# Changes to a nanobody directed at muscle fatty acid-binding protein

The target was muscle fatty acid-binding protein.

Target sequence: MEFVGKKYKMTSSENFDEFMKTIGVGLITRKAANAVTPTVELRKDGDEYNLVTSSTFKTTEMKFKPGEEFEEDRADGAKVKSVCTFEGNTLKQVQKAPDGLEVTYVREFGPEEMKAVMTAKDVTCTRVYKVQ

Starting nanobody, numbered sequentially along the chain: EVQLVESGGGVVQPGRSLRLSCAASGFTLSSSEMHWVRQAPGKGLEWIGNIKSDGSTKYNPSLKSLVTISRDDSTNTLYLQMNSLRAEDTAIYYCAKDRGLKNSPDWFAFLPYWGKGTLVTVSS

Computed backbone of the complex, before any changes:
């Protein structure tokens, strides 16, 4: 996987504010999120992957094994379940919450850019990151 | 319920100093990572700095010599000391709490709690 270890910095964001509203993120937090340009890196350690997101505020991690369900914390503190899978150079994630909200992430890693498409209900957000 | 209330804002003359307060309730400040953030009129949010649970601080390089973040654990109060204030320091100042989330796919999840803000106007 040529994209493992590459750092991708966000250069464009479409519909991110509406996506955040849809998943219940409050106004001030949305202002913070809209104001930063995070960097994303996928790391691999054996059969475990770690999606690392870095911003001015902090660095976060999402650790997973492909096809295996894992628990993560949603922004509102809810415990949600996710499954991540690879299809070629595309990382697909389905996140399901106990309240029925389902969020999908499709991250396509390319040699020059990564395109992330995030969908909740019928709202879709597209964010594009360029290789550093 | 987590609550953050900023205070100490107001009109100050250039060159003066000002200390802002953030009263916290519903959690213990010393067990959390706290941030100060500001928004000048017509501008985006600007990160000022943080203080971690162990007391260590980190600052925005452009502001590092002008600001100090501290806390008083006995009163559960966070402080922002600002020195040599300039007109461009006019902004709404917010304190924010990091939740300490684990396995989060989105960086913005780590700042889920914000105060209402306090306005600082630097004007002669």
């Amino acid at each position: 996987m040529e994209f493992v270890g590459k750092k991708y910095k966000m250069t464009s964001s479409e519909n991110f504010d509406e996506f955040m509203k849809t998943i219940g993120v409050g106004l001030i937090t949305r202002k913070a999120a809209n104001a930063v340009t995070p960097t994303v890196e996928l790391r691999k350690d054996g059969d475990e992957y770690n999606l690392v997101t870095s911003s001015t505020f902090k660095t976060t991690e999402m650790k997973f094994k492909p096809g295996e369900e894992f628990e993560e914390d949603r922004a509102d503190g809810a415990k949600v379940k996710s499954v991540c899978t690879f299809e070629g150079n595309t990382l697909k994630q389905v996140q399901k919450a106990p309240d029925g909200l389902e969020v999908t992430y499709v991250r396509e890693f390319g040699p020059e850019e990564m395109k992330a498409v995030m969908t909740a209900k019928d709202v879709t957000c597209t964010r594009v990151y360029k290789v550093q | 319920e987590v609550q953050l209330v900023e205070s100490g804002g107001g009109v100050v003359q250039p060159g003066r100093s000002l200390r802002l307060s953030c009263a916290a309730s519903g959690f213990t400040l010393s067990s959390s990572e706290m941030h100060w953030v500001r928004q000048a009129p017509g501008k985006g949010l600007e990160w000022i700095g943080n203080i971690k649970s162990d007391g260590s601080t980190k600052y925005n390089p452009s502001l590092k010599s002008l600001v100090t973040i501290s806390r008083d654990d006995s009163t559960n109060t966070l402080y922002l000391q600002m020195n040599s204030l300039r007109a461009e320091d006019t902004a709404i100042y917010y304190c924010a709490k990091d939740r300490g989330l684990k396995n989060s796919p989105d960086w913005f999840a780590f700042l889920p709690y914000w105060g209402k803000g306090t306005l600082v106007t630097v004007s002669s």

None of these binders was made or assayed; all structures and binding effects are predictions.

## F110->E

F110->E merited a look because it was predicted to impair binding. In the parent, the best design so far, this phenylalanine of the binder's CDR3 loop rested against target F57, K58 and T60. The mutant could not be placed reliably, so its contacts were unknown. A carboxylate may have suited this partly nonpolar patch poorly, despite the nearby lysine. The parent was kept.

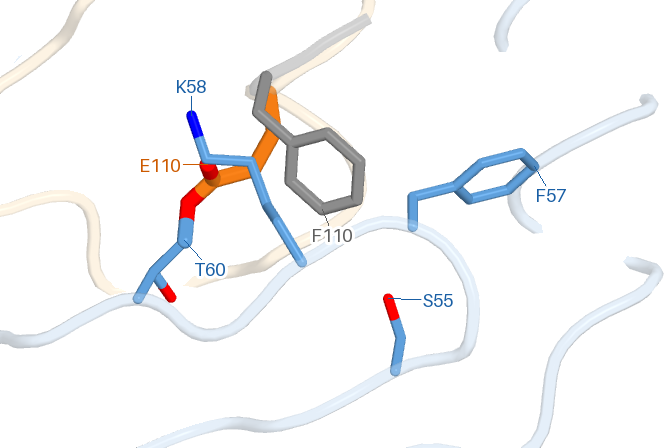
F110->E beside target S55, F57, K58 and T60, with the old side chain gray, the new one orange and target residues blue. Only one of the repeated predictions is pictured each time, with dashes for its possible hydrogen bonds; the description keeps to bonds found in a majority of the models.

## N103->D/D106->E

This mutant carried N103->D/D106->E, both in CDR3, and underperformed the parent in predicted binding. Binder N103 had touched target E72 and hydrogen-bonded to the backbones of K63 and D73, while binder D106 had only grazed target T60. No dependable bound structure emerged. Repulsion between the new aspartate and target E72 was plausible, but neither change could be blamed individually. Both were dropped.

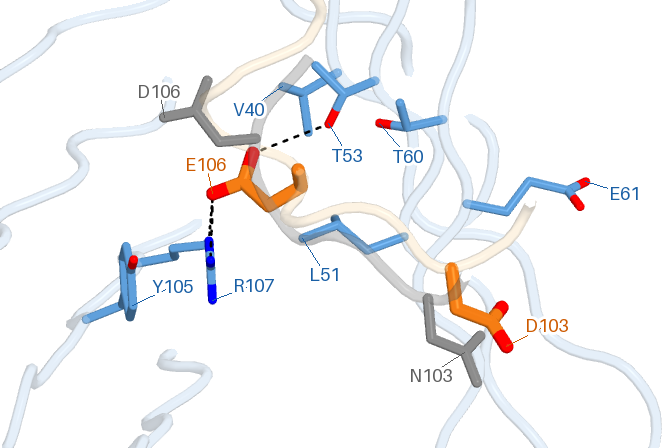
N103->D/D106->E with target V40, L51, T53, T60, E61, Y105 and R107.

## R99->L

For the binder carrying R99->L, predicted association with the target was on par with the parent's. The CDR3 arginine had hydrogen-bonded to the backbone of target D76, whereas leucine merely brushed target A75. Meanwhile, binder S104 gained a hydrogen bond to the backbone of target D73. Either this compensated or the arginine's bond had contributed little. R99 stayed.

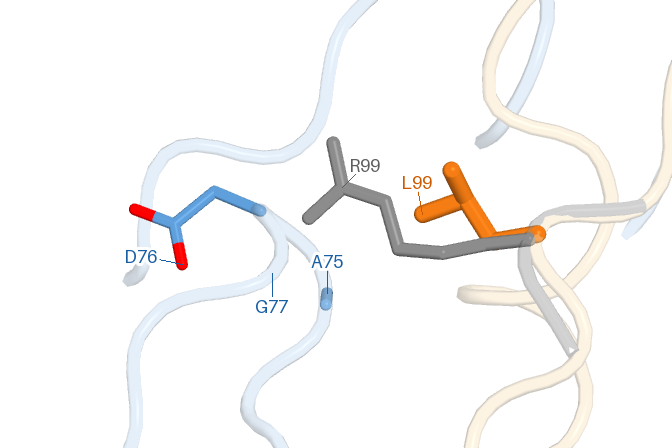
R99->L near target A75, D76 and G77.

## P105->S/D106->W

When P105->S/D106->W was applied, modelled binding strengthened. Both original CDR3 residues had made only glancing contacts. The new serine met target M62 and hydrogen-bonded through its backbone to target T53. The tryptophan lay against target F16, A75, Y105 and M118 and hydrogen-bonded to that tyrosine.

An indole probably suited these largely nonpolar neighbours better than a carboxylate, and removing proline may have freed the backbone, but the two contributions could not be separated. Although some contacts lapsed, including that of binder F108 with target V25, this mutant became the parent.

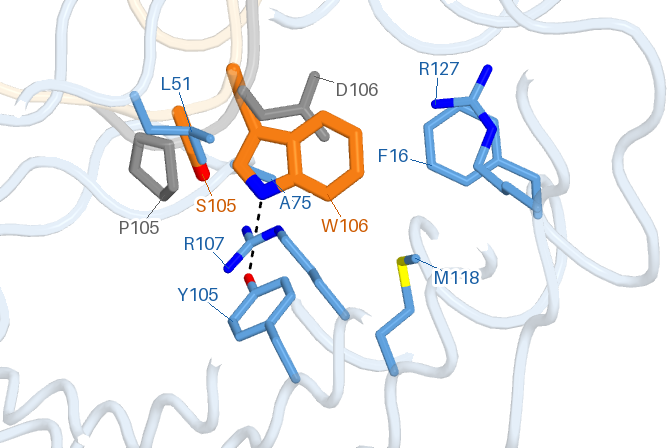
P105->S/D106->W among target F16, L51, A75, Y105, R107, M118 and R127.

## N103->Q

N103->Q was of interest because it improved predicted binding. Glutamine preserved the asparagine's contact with target E72 and its hydrogen bonds to the backbones of target K63 and D73. It also settled against K63, and binder F108 regained target V25. The extra methylene apparently added reach while retaining a neutral amide. The change was carried forward.

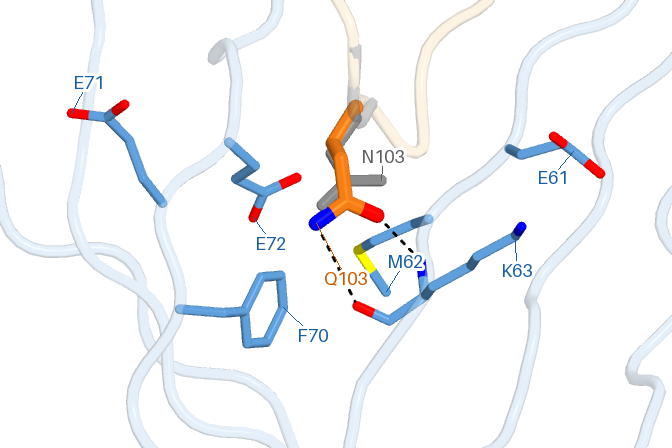
N103->Q alongside target E61, M62, K63, F70, E71 and E72.

## S105->R

Here the binder carried S105->R, which fell far short of the parent in computed binding. Serine had hydrogen-bonded to target T53 and R107. Arginine formed a salt bridge with target E72 and a hydrogen bond to target Q93, but brought its positive charge close to target R107. Binder S104 also lost its backbone pairing with target E61. Repulsion and crowding probably outweighed the new bonds, and serine was retained.

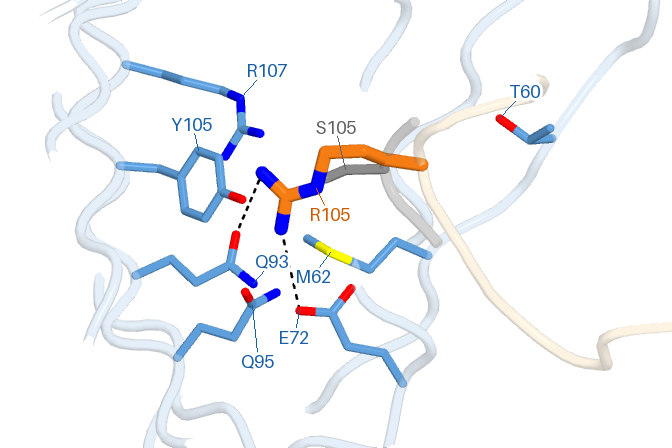
S105->R amid target T60, M62, E72, Q93, Q95, Y105 and R107.

## P112->A

With P112->A, association was predicted to be more favorable than for the parent. This CDR3 position was peripheral: proline had skimmed target T29 and D76, and alanine skimmed T29 and A75. Those contacts did not explain the gain. The loop may have relaxed, since binder L101 reached target A75 and binder S105 gained a hydrogen bond to target Y105. The mutant became the parent.

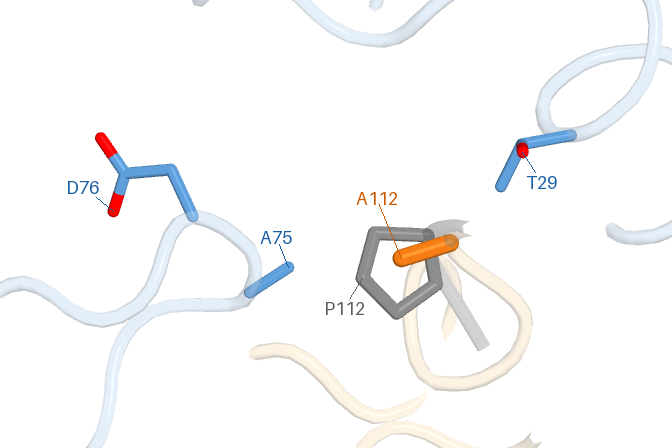
P112->A near target T29, A75 and D76.

## W107->N

When W107->N was introduced, predicted binding weakened sharply. This CDR3 tryptophan had spanned target F16, V36, P38, T53, T60 and R127. Asparagine touched target T53 and hydrogen-bonded to S55 and the backbones of T53 and K58. These polar bonds seemed a poor substitute for the broad surface buried by the indole. The change was discarded.

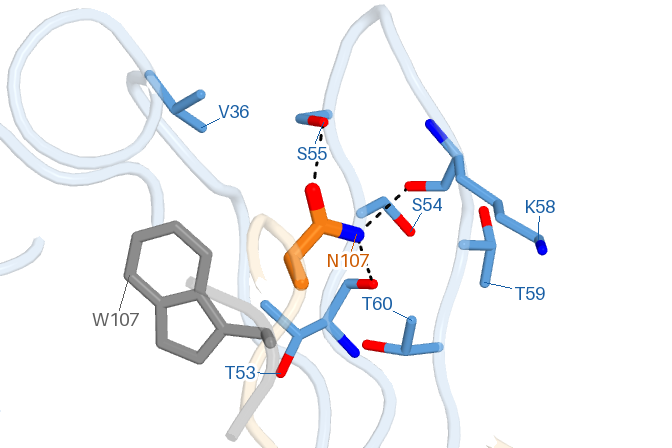
W107->N with target V36, T53, S54, S55, K58, T59 and T60.

## F110->P

F110->P deserved attention because it improved modelled binding. In the parent, phenylalanine had contacted target F57 and K58; proline sat against K58 and T60. Binder R99 shifted its hydrogen bond from the backbone of target A75 to that of G77, while binder E33 lost a salt bridge to target K58.

An aromatic ring was evidently dispensable here. Unlike the earlier glutamate, proline offered an uncharged surface, and it may also have steadied the loop. It was carried forward.

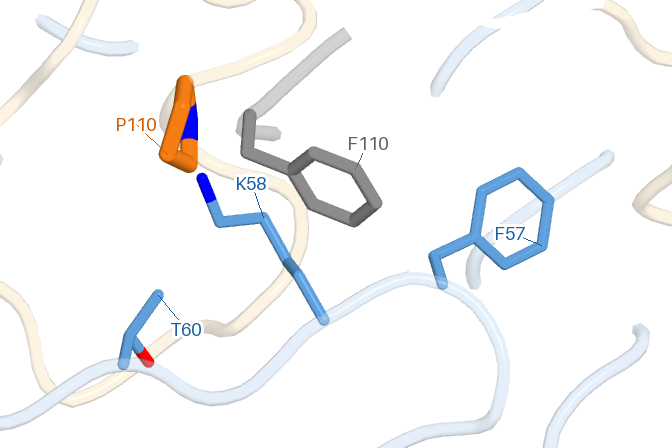
F110->P beside target F57, K58 and T60.

## A112->E

This mutant bore A112->E and greatly underperformed the parent in predicted binding. Alanine had lightly touched target T29, whereas glutamate found no lasting partner. Binder Y94 lost contact with target I28, as did binder Q103 with target E72. A longer, charged side chain may have disturbed the loop, perhaps through proximity to target D76, although direct contacts left the cause unclear. Alanine stayed.

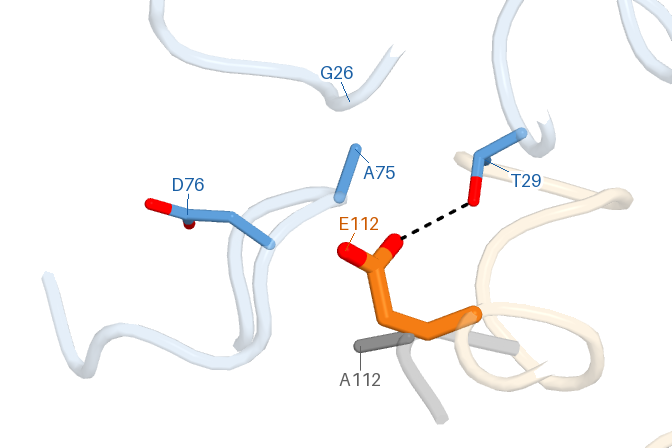
A112->E with target G26, T29, A75 and D76.

## W106->D/W107->I

For the binder carrying W106->D/W107->I, computed association was strongly disfavored relative to the parent. At binder position 106, aspartate kept target A75 and made a backbone hydrogen bond to T60, but gave up target F16, Y105 and M118. Isoleucine met only target V36, T53 and T60, and neighbouring binder F108 left target F16, M20 and V25. Lost nonpolar burial was a likely cause, though this mutant could not apportion it between the changes. Neither was kept.

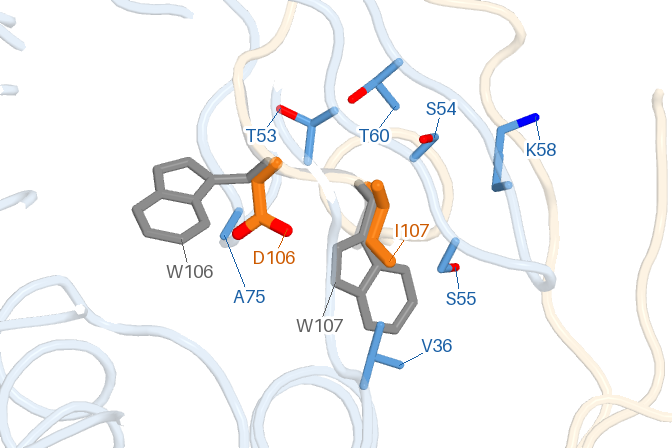
W106->D/W107->I among target V36, T53, S54, S55, K58, T60 and A75.

## W107->I

When W107->I was applied alone, binding was predicted to weaken greatly. Isoleucine retained target V36, T53 and S55 and added S54 and K58, but lost A32, A33, P38 and F57. A large penalty thus arose even with binder W106 intact. Together with the asparagine mutant, this suggested that the site needed the size and flat shape of tryptophan as well as its hydrophobicity. The parent stood.

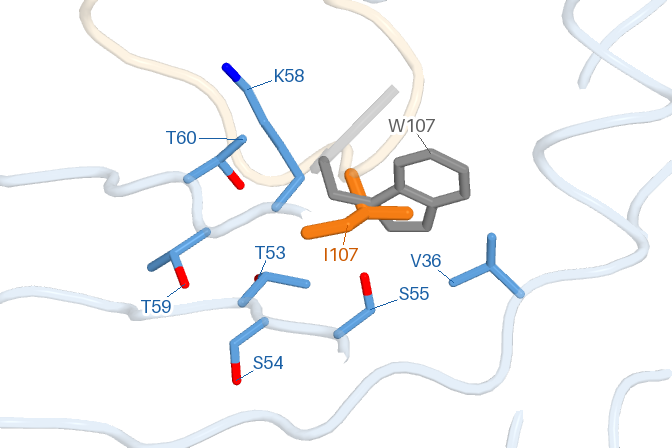
W107->I beside target V36, T53, S54, S55, K58, T59 and T60.

## F108->W

F108->W was instructive because it severely impaired predicted binding. The CDR3 phenylalanine had nestled among target F16, M20, V25, T29, A33 and A75, mostly helical residues. Tryptophan reached target I23 but relinquished V25, T29 and A75, and binder S104 lost its backbone hydrogen bond to target T60. The larger ring probably fitted this pocket poorly and displaced nearby parts of the loop. Phenylalanine was retained.

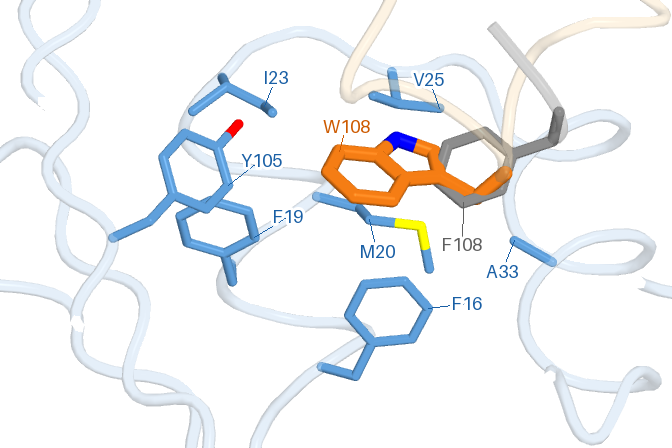
F108->W amid target F16, F19, M20, I23, V25, A33 and Y105.

## D98->V

In this case the binder carried D98->V, which lagged far behind the parent in modelled binding. Aspartate, near the start of CDR3, had formed a salt bridge with target K58. Valine still touched that lysine but could not pair with its charge. Binder E33 took up a salt bridge to it, apparently without making good the loss, and binder V37 parted from target F57. The change was rejected.

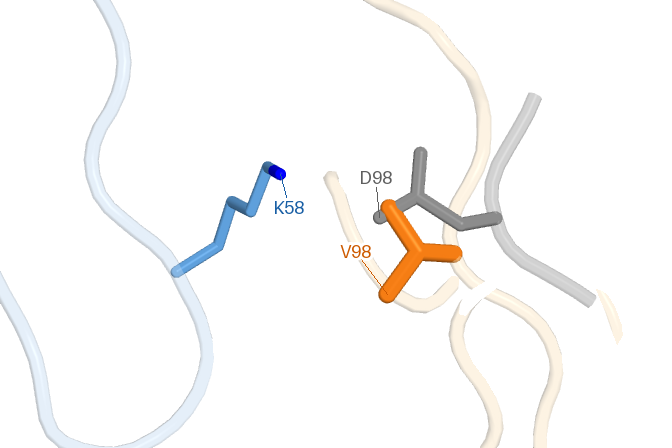
D98->V next to target K58.

## S104->E

With S104->E, predicted association was much less favorable than for the parent. The CDR3 serine had hydrogen-bonded to target T60, E61 and D73, linking neighbouring strands. Glutamate kept the backbone pairing with target E61 and gained a salt bridge to K58, but lost the other hydrogen bonds, and the binder shifted on the target. A long, acidic side chain probably could not occupy serine's place beside target D73. The parent was kept.

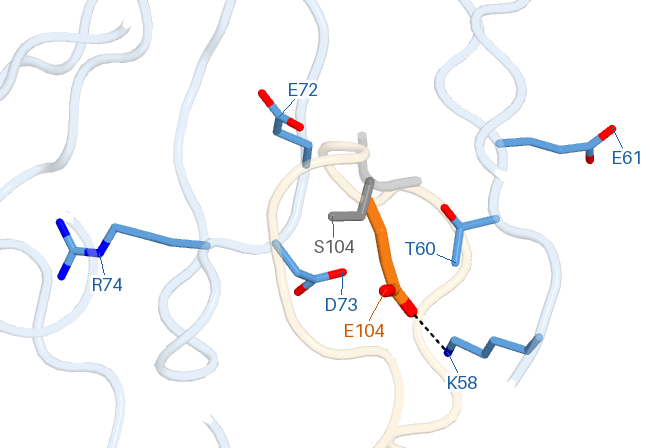
S104->E with target K58, T60, E61, E72, D73 and R74.

## The design carrying N103->Q/P105->S/D106->W/F110->P/P112->A

The best design combined these changes. It was predicted to bind far better than the starting nanobody, with a confidently modelled interface.

Final sequence: EVQLVESGGGVVQPGRSLRLSCAASGFTLSSSEMHWVRQAPGKGLEWIGNIKSDGSTKYNPSLKSLVTISRDDSTNTLYLQMNSLRAEDTAIYYCAKDRGLKQSSWWFAPLAYWGKGTLVTVSS

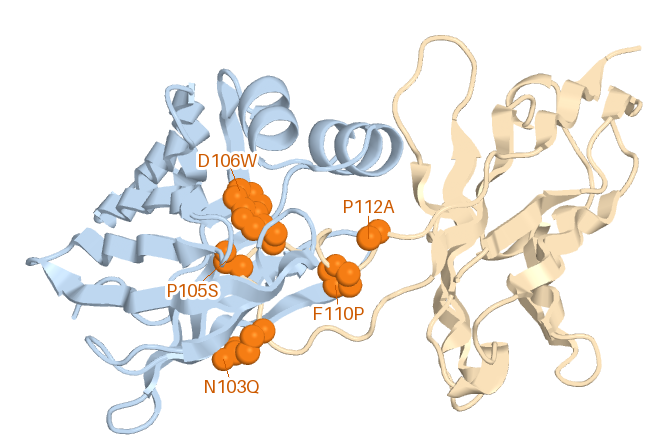
The whole final complex, with the target pale blue, the binder pale orange and side chains that differ from the start as orange spheres.

The predictions favored a binder whose CDR3 presented an aromatic core: W106 toward target F16, Y105 and M118, W107 across target A32, V36, P38 and F57, and F108 against the target's helices. Shrinking binder position 107 or enlarging 108 was costly, while W106 was favored only as introduced together with S105.

Along the target's strands, the models preferred neutral polar binder residues, with glutamine at 103 and small serines at 104 and 105, plus aspartate at 98 to pair with target K58. Compact, uncharged residues did best at 110 (proline) and 112 (alanine), whereas 99 tolerated leucine. Binder framework residues V37, L45, W47, Y94 and W114, never varied, supplied nonpolar contact around target I28 to A32 and T56 to F57.

The predictions argued against glutamate at binder positions 104, 110 and 112 and arginine at 105. At 104 and 105, even a new salt bridge did not make up for replacing a small side chain that fitted.